# Reshaping a nanobody against a HicB-like antitoxin

The target was a bacterial protein containing a HicB-like antitoxin domain.

Target sequence: MKKYAIVVERAERNYAAYVPDLPGCVATGVTVEETERHLREAIELHIEGMREDGLEVPDPSSIVDYLEIAGGLL

Starting nanobody, numbered sequentially along the chain: QVQLVETGGGLVQTGGSLRLSCKASGRTRGIAAMGWFRQAPGKERDFVAKIYSRYGDTTYADSVKGRFTISRDNASNMVYLLMNNLKPEDTAVYYCAAEVYDYLATPPEPYTYYWGQGTQVTVSS

Computed backbone of the complex, before any changes:
């Protein structure tokens, strides 16, 4: 089992998410939970498509983290 | 390329039921979801129902919730729309659609849609 980092972005009416290590792999949903379910499906289909074409699937290599920035420095 | 063939349309009285079927063939490996749209005369094609292939989540238009049920058989690449308690306003050509994921597609979205030829549903008074 491999763990791909994901990023979920709030949009005006929904959410969108992408996978830094799988360029072009995106999904949307009405909630964060729904978006993550749709993105899981997209990841699986993305990997299956690459493998069926004989391509090497990029390994997970990204780490997503949070840095606290003091308000006075902004 | 994905080919979609609908069956099960016909004439039915108000309050009746029909079950539509859609068979997907061709390069079906990338199908993320399948669903149904309908187009009444003089109107735009409207969403009816959708089922995601891998985990089975379903979505329905408000006008059909509680009356229509979408289901699938992954082994046969079949999707069904069971339509109960049909009303004259359900009269339309019903189209099967497949949402196909393509990892080569560029943003904003890696999906392409394929459509069947449609099957007529007529609900009489």
């Amino acid at each position: 089992m491999k763990k791909y980092a994901i990023v979920v972005e709030r949009a005006e009416r929904n959410y969108a998410a992408y996978v830094p290590d799988l360029p072009g792999c995106v999904a949307t949903g009405v909630t964060v939970e729904e978006t993550e379910r749709h993105l899981r499906e997209a990841i699986e289909l993305h990997i299956e498509g690459m493998r069926e074409d004989g391509l090497e699937v990029p390994d997970p290599s990204s780490i997503v983290d949070y840095l606290e920035i003091a308000g006075g420095l902004l | 390329q994905v080919q979609l063939v609908e069956t099960g349309g016909g004439l039915v009285q108000t309050g009746g039921s029909l079950r539509l079927s859609c068979k997907a063939s061709g390069r079906t490996r990338g199908i993320a979801a399948m669903g149904w749209f309908r187009q009444a005369p003089g109107k735009e094609r409207d969403f009816v129902a959708k089922i995601y292939s891998r985990y089975g989540d379903t979505t329905y238009a408000d006008s059909v919730k509680g009356r229509f049920t979408i289901s699938r058989d992954n082994a046969s690449n079949m999707v069904y729309l069971l339509m109960n308690n049909l009303k004259p306003e359900d009269t339309a050509v019903y189209y099967c659609a497949a949402e196909v994921y393509d990892y080569l597609a560029t943003p904003p979205e890696p999906y392409t849609y394929y459509w069947g030829q449609g099957t007529q549903v007529t609900v009489s008074s």

All structures and binding outcomes here were predicted by computer, and none came from an experiment.

## Step 1: Position 110

The CDR3 change p.Pro110Asn was predicted to leave binding about the same. Proline had rested against the target's Val26, whereas asparagine hydrogen-bonded to the backbone of target Gly24. The binder's Pro107 settled against both residues, so this looked like an even trade. The starting design stayed.

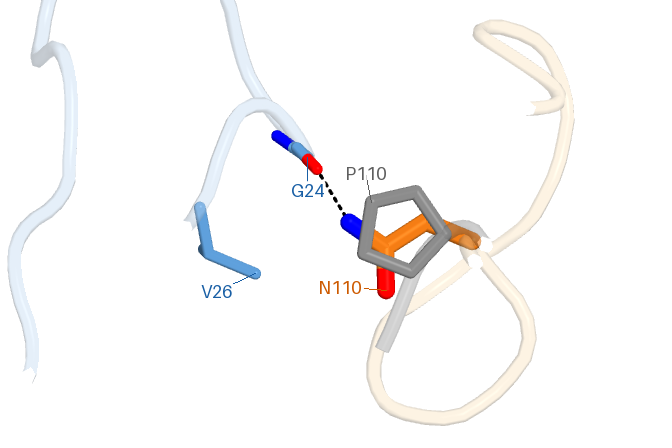
The p.Pro110Asn change near target Gly24 and Val26, with the old side chain gray, the new one orange and target residues blue. The close-ups each come from a single predicted structure, whose polar contacts are dashed; the text goes by what most predictions agree on, which may be fewer bonds.

## Step 2: Position 30

In CDR1, p.Gly30Tyr was predicted to strengthen binding. Glycine, with no side chain, had only grazed the target's Leu45. Tyrosine lay along target Glu48, Gly49 and Glu52, hydrogen-bonding to Glu52 and the Glu48 backbone. A helical glycine such as Gly49 leaves room for a ring, which probably helped. This became the best design so far.

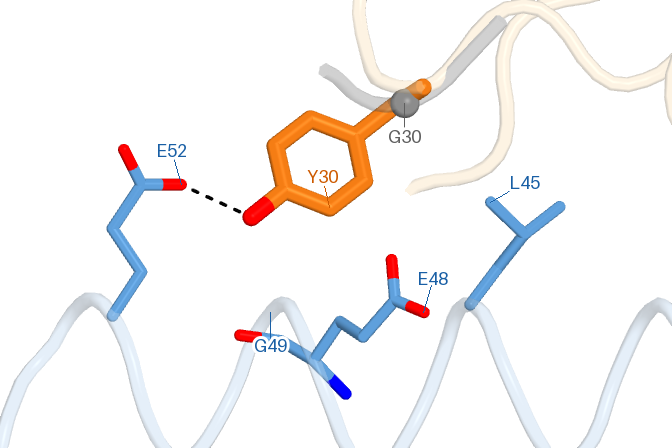
The p.Gly30Tyr change beside target Leu45, Glu48, Gly49 and Glu52.

## Step 3: Positions 32, 53, 100 and 110

Together, p.Ala32Leu, p.Ser53Ala, p.Val100Ile and p.Pro110Asn were predicted to strengthen binding, and all were carried forward. In CDR1, alanine had hardly reached the target's helix, but leucine nestled among its His38, Glu41, Ala42 and Leu45. Binder position 53 still only brushed target Glu41, position 100 made no lasting contact, and Asn110 again bonded to the target's Gly24 backbone. Extra nonpolar packing was a plausible explanation, though no single change could be credited.

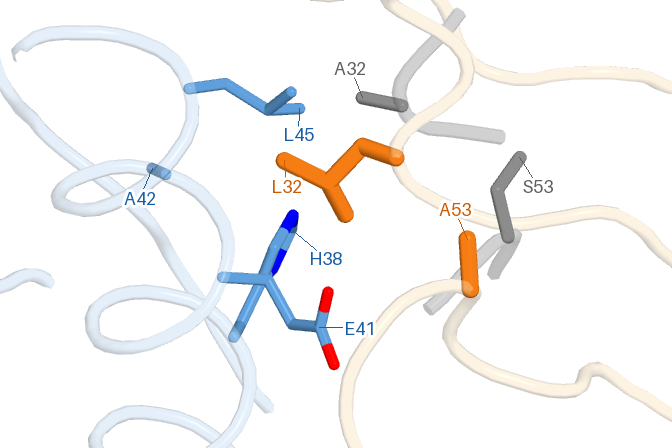
The p.Ala32Leu and p.Ser53Ala changes with target His38, Glu41, Ala42 and Leu45.

## Step 4: Positions 29 and 101

Pairing p.Arg29Asn with p.Tyr101Met was predicted to weaken binding severely, and the pair was dropped. In CDR1, Arg29 had formed a salt bridge with target Glu52. In CDR3, Tyr101 had covered target Ala42, Leu45 and His46 and hydrogen-bonded to the histidine. Asparagine lacks the charge, and methionine the ring and hydroxyl. The variant could not be placed reliably on the target, and either loss might have been responsible.

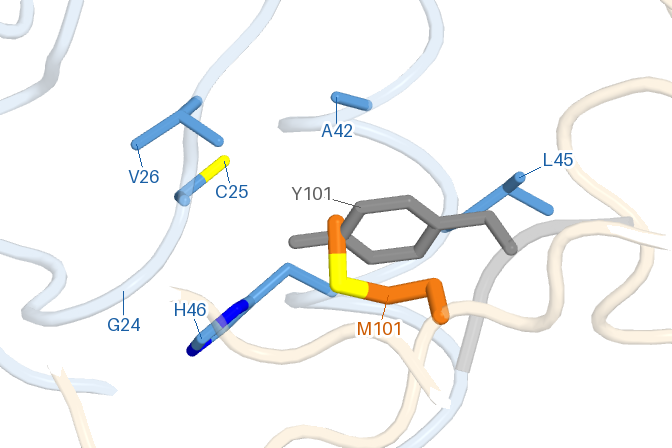
The p.Tyr101Met change near target Ala42, Leu45 and His46.

## Step 5: Positions 29, 32, 53 and 107

The set p.Arg29Ser, p.Leu32Ala, p.Ala53Val and p.Pro107Ser was also predicted to weaken binding greatly and was discarded. No dependable binding arrangement emerged. The changes removed the binder's arginine facing target Glu52, its leucine on the helix and its proline against target Gly24 and Val26, while adding bulk near target Glu41. Their effects could not be separated.

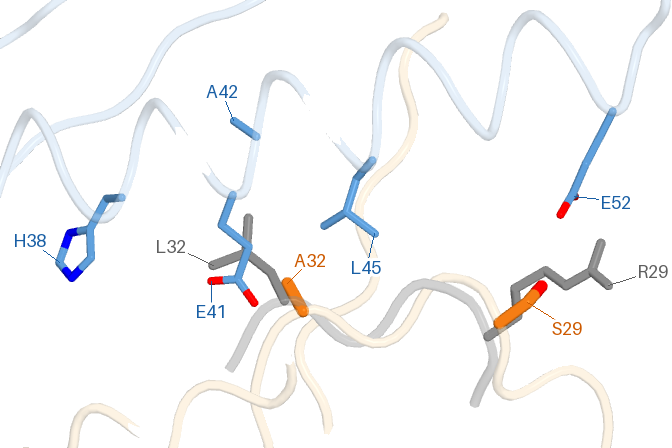
The p.Leu32Ala and p.Arg29Ser changes with target His38, Glu41, Ala42, Leu45 and Glu52.

## Step 6: Positions 106 and 113

The CDR3 changes p.Thr106Pro and p.Tyr113Glu were predicted to strengthen binding, giving a new best design so far. Neither position touched the target consistently, before or after, although the binder's Tyr52 gained packing against target Glu34. Proline might have steadied the loop, but the contacts did not really explain the gain.

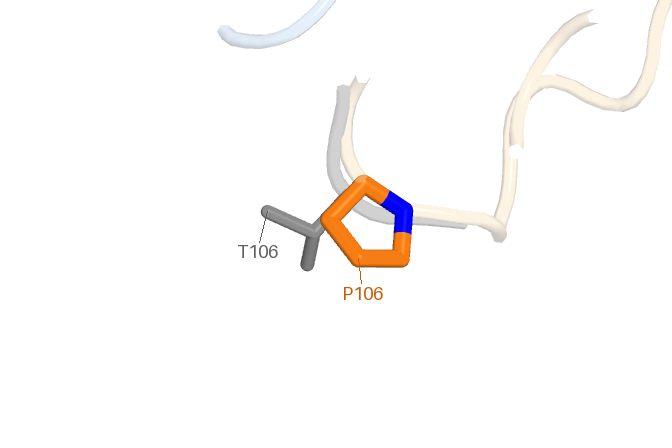
The p.Thr106Pro change, with no target residue close enough to be drawn.

## Step 7: Position 103

On its own, p.Tyr103Asn in CDR3 was predicted to weaken binding sharply and was not kept. Tyrosine had spanned the target's His46, Gly49, Met50, Asp53 and Leu55, with a hydrogen bond to Asp53. Asparagine reached only His46 and Gly49, and the binder's Tyr30 lost packing too. A short polar side chain apparently could not cover this broad, partly greasy patch.

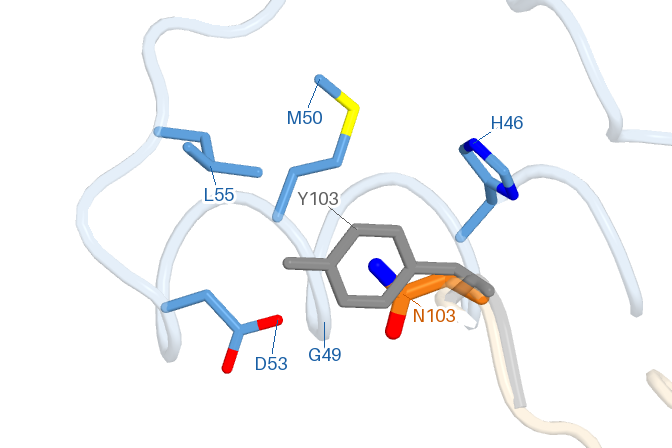
The p.Tyr103Asn change against target His46, Gly49, Met50, Asp53 and Leu55.

## Step 8: Positions 30, 52, 54 and 110

Combining p.Tyr30Ile, p.Tyr52Phe, p.Arg54His and p.Asn110Arg was predicted to weaken binding, so none was retained. Ile30 merely skimmed target Leu45 and lost the hydrogen bond to target Glu52. In CDR2, Phe52 still lay on the target's His38 and Glu41 but, lacking a hydroxyl, let go of Glu34, while His54 gave up the salt bridge to target Glu48. Arg110 preserved the bond to the target's Gly24 backbone. Several losses may have added up.

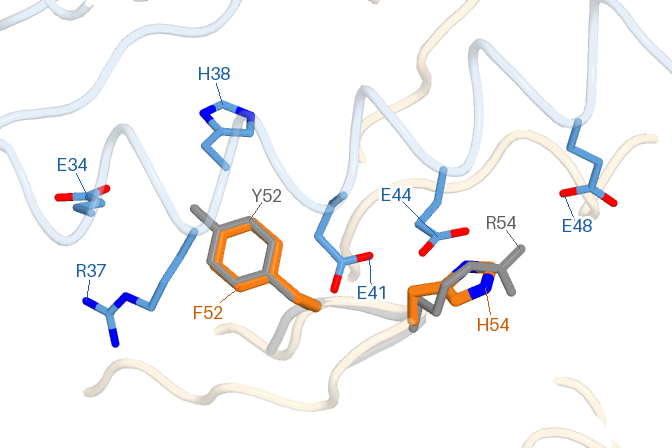
The p.Tyr52Phe and p.Arg54His changes with target Glu34, His38, Glu41, Glu44 and Glu48.

## Step 9: Positions 30, 32, 55 and 104

With p.Tyr30Met, p.Leu32Arg, p.Tyr55Ser and p.Leu104Tyr, binding was predicted to weaken drastically, and the set was abandoned. Met30 kept the packing on target Leu45 and Gly49 but not the bond to Glu52, and Arg32 retained only target Leu45. In CDR2, Ser55 hydrogen-bonded to target Glu41 without tyrosine's coverage of Arg40, Glu41 and Glu44. Tyr104 lost leucine's faint touch on target Asp53. New salt bridges elsewhere seemingly could not offset the losses.

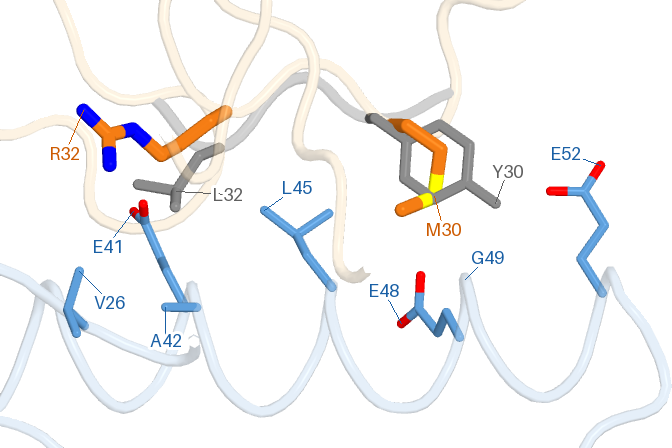
The p.Tyr30Met and p.Leu32Arg changes near target Glu41, Ala42, Leu45, Gly49 and Glu52.

## Step 10: Position 52

The single change p.Tyr52Lys was predicted to weaken binding substantially and was set aside. Tyrosine had lain across the target's Glu34, His38 and Glu41 and hydrogen-bonded to Glu34. Lysine replaced all that with a salt bridge to Glu41, and the binder's Leu32 lost some packing as well. Even among glutamates, a well-seated ring seemed worth more than an opposite charge.

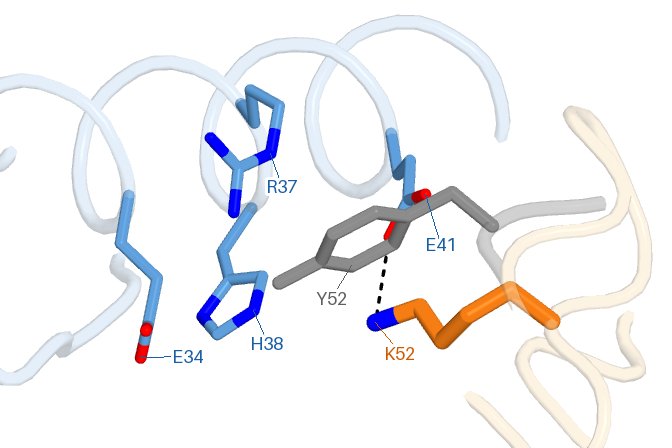
The p.Tyr52Lys change beside target Glu34, His38 and Glu41.

## Step 11: Position 32

Introducing p.Leu32Lys was predicted to weaken binding by a wide margin, so leucine stayed. Of leucine's target partners, His38, Glu41, Ala42 and Leu45, lysine kept only Leu45, just as arginine had in step 9. The binder's Arg29 also lost its salt bridge to target Glu52. The site appeared to favor branched, nonpolar bulk over a long charged chain.

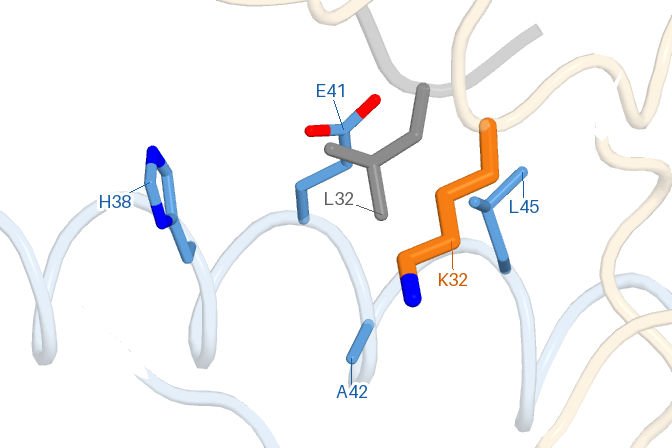
The p.Leu32Lys change among target His38, Glu41, Ala42 and Leu45.

## Step 12: Position 54

Predicted binding was essentially unchanged by p.Arg54Tyr, and the best design so far stood. Tyrosine preserved arginine's packing on target Glu44 and its backbone hydrogen bond to target Glu41, but lost the salt bridge to target Glu48. That charge pair therefore looked dispensable, perhaps because water competes well for exposed charges.

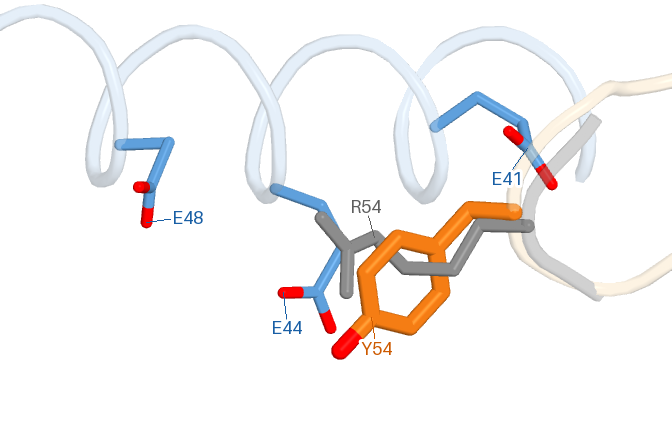
The p.Arg54Tyr change near target Glu41, Glu44 and Glu48.

## Step 13: Position 101

Made alone, p.Tyr101Val was predicted to weaken binding dramatically and was rejected. The variant found no convincing position on the target. Valine is nonpolar but probably too short to cover target Ala42, Leu45 and His46, and its side chain cannot hydrogen-bond to the histidine. Unlike step 4, this step isolated the cost of replacing the binder's Tyr101.

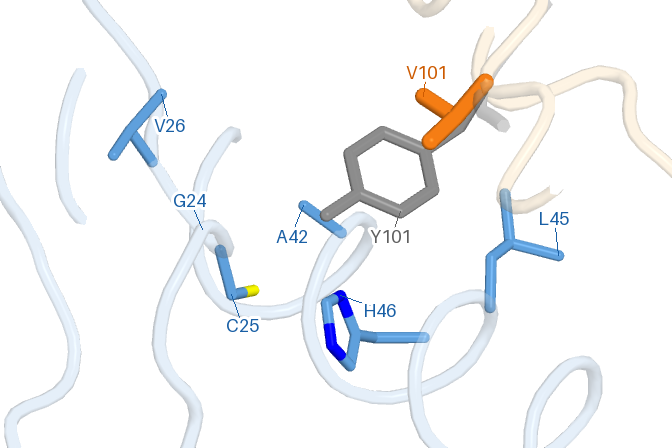
The p.Tyr101Val variant laid onto the earlier design's pose, near target Ala42, Leu45 and His46.

## Step 14: Position 55

The change p.Tyr55Lys was predicted to weaken binding and was not adopted. Lysine kept the contact with target Arg40 and the backbone hydrogen bond to target Glu41, and swapped tyrosine's hydrogen bond to target Glu44 for a salt bridge. However, it no longer packed against either glutamate, suggesting that charge was an incomplete substitute for the ring's flat surface.

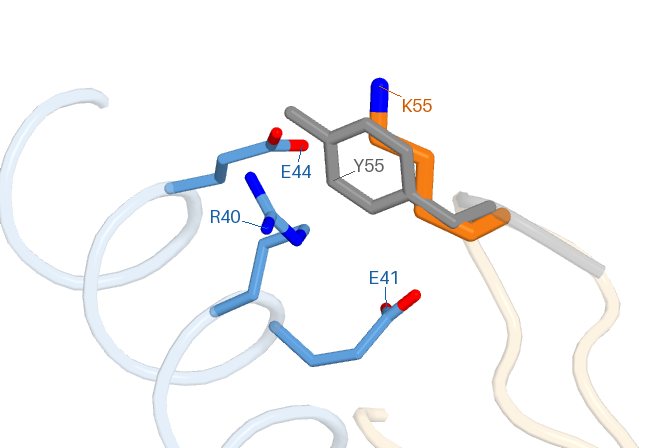
The p.Tyr55Lys change beside target Arg40, Glu41 and Glu44.

## Step 15: Positions 101 and 111

In CDR3, p.Tyr101Gly plus p.Tyr111Phe was predicted to weaken binding heavily, and neither was kept. No trustworthy complex was obtained. Glycine removed the ring that had covered target Ala42, Leu45 and His46. The binder's Tyr111 had touched target His38 and hydrogen-bonded to the backbone of target Val26, presumably through the hydroxyl that phenylalanine lacks. Given step 13, losing Tyr101 may have been enough, leaving the effect of Phe111 unknown.

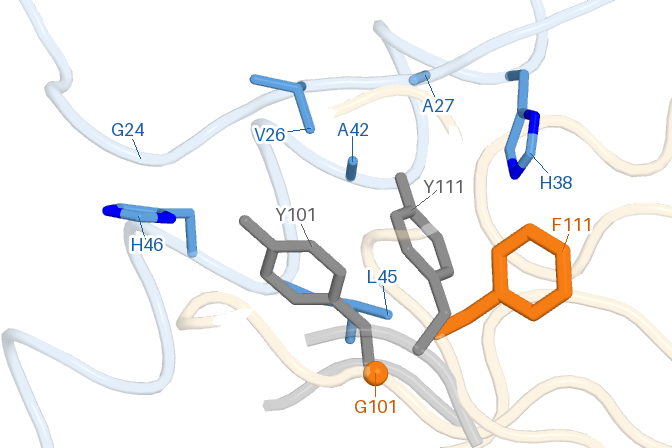
The p.Tyr101Gly and p.Tyr111Phe variant laid onto the earlier design's pose, near target Val26, His38, Ala42, Leu45 and His46.

## Step 16: Positions 54, 55, 107 and 110

A large predicted weakening of binding followed p.Arg54Leu, p.Tyr55Ser, p.Pro107Tyr and p.Asn110Gly, so all were left behind. Leu54 touched only target Glu41, and Ser55 again bonded to that residue without tyrosine's packing. Tyr107 just skirted target Val26, where proline had sat against both it and Gly24, and Gly110 made no lasting contact. CDR2 and CDR3 loosened together, so no one change could be blamed.

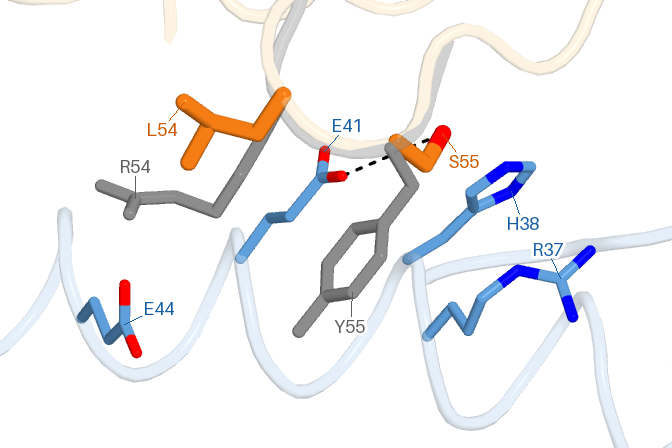
The p.Tyr55Ser and p.Arg54Leu changes, with the old binder laid onto the new pose, near target Arg37, His38, Glu41 and Glu44.

## Step 17: Positions 55 and 99

Together, p.Tyr55Trp and p.Glu99Arg were predicted to weaken binding profoundly and were discarded. The binder's placement became too uncertain to read new contacts. Tryptophan might have been too bulky for tyrosine's seat on target Arg40, Glu41 and Glu44. Alternatively, reversing the charge at CDR3 position 99 might have disrupted its hydrogen bond to target His38.

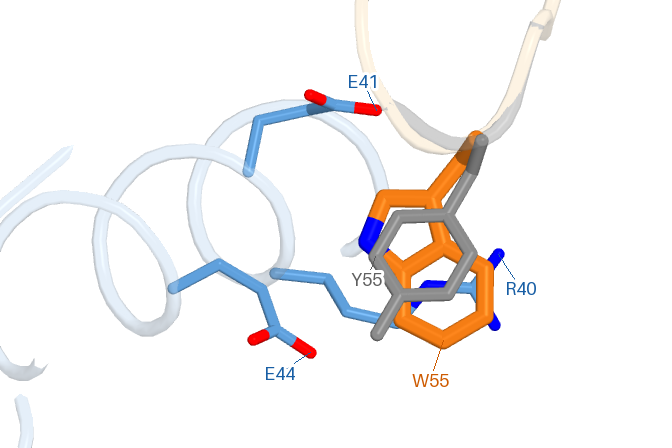
The p.Tyr55Trp variant laid onto the earlier design's pose, near target Arg40, Glu41 and Glu44.

## The best design and what this target wants

The best design overall came from step 6 and carried p.Gly30Tyr, p.Ala32Leu, p.Ser53Ala, p.Val100Ile, p.Thr106Pro, p.Pro110Asn and p.Tyr113Glu. It was predicted to bind far more strongly than the starting nanobody, with moderate confidence in the modelled interface.

Final sequence: QVQLVETGGGLVQTGGSLRLSCKASGRTRYILAMGWFRQAPGKERDFVAKIYARYGDTTYADSVKGRFTISRDNASNMVYLLMNNLKPEDTAVYYCAAEIYDYLAPPPENYTEYWGQGTQVTVSS

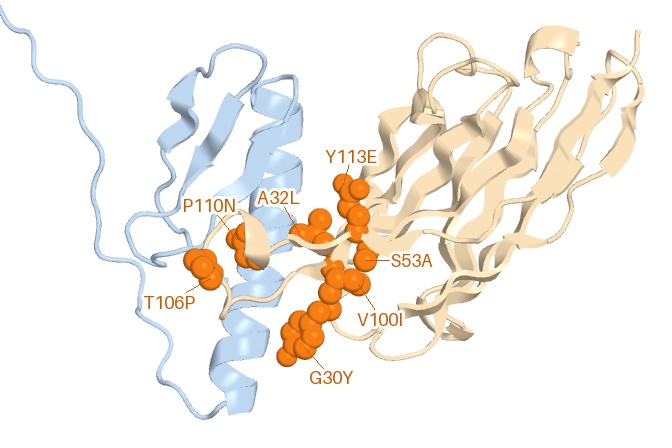
The whole final complex, with the target pale blue, the binder pale orange and side chains that differ from the start as orange spheres.

The predictions favored covering the target's helical face with rings that could also hydrogen-bond. Single changes supported tyrosine at binder position 101 over target Ala42, Leu45 and His46, at 103 reaching target Met50, Asp53 and Leu55, at 52 across target Glu34, His38 and Glu41, at 55 along target Arg40, Glu41 and Glu44, and at 30 over target Gly49. Binder position 32 favored a nonpolar leucine against target Ala42 and Leu45.

Binder positions 54 and 110 were more forgiving, accepting arginine or tyrosine and proline or asparagine, respectively. The binder's Arg29, Glu99, Pro107 and Tyr111 also made contacts but were never changed alone, so their importance remained uncertain.

Above all, the predictions argued against shrinking the central tyrosines or trading close packing at binder positions 32, 52 and 55 for a positive charge, however inviting the target's glutamates looked.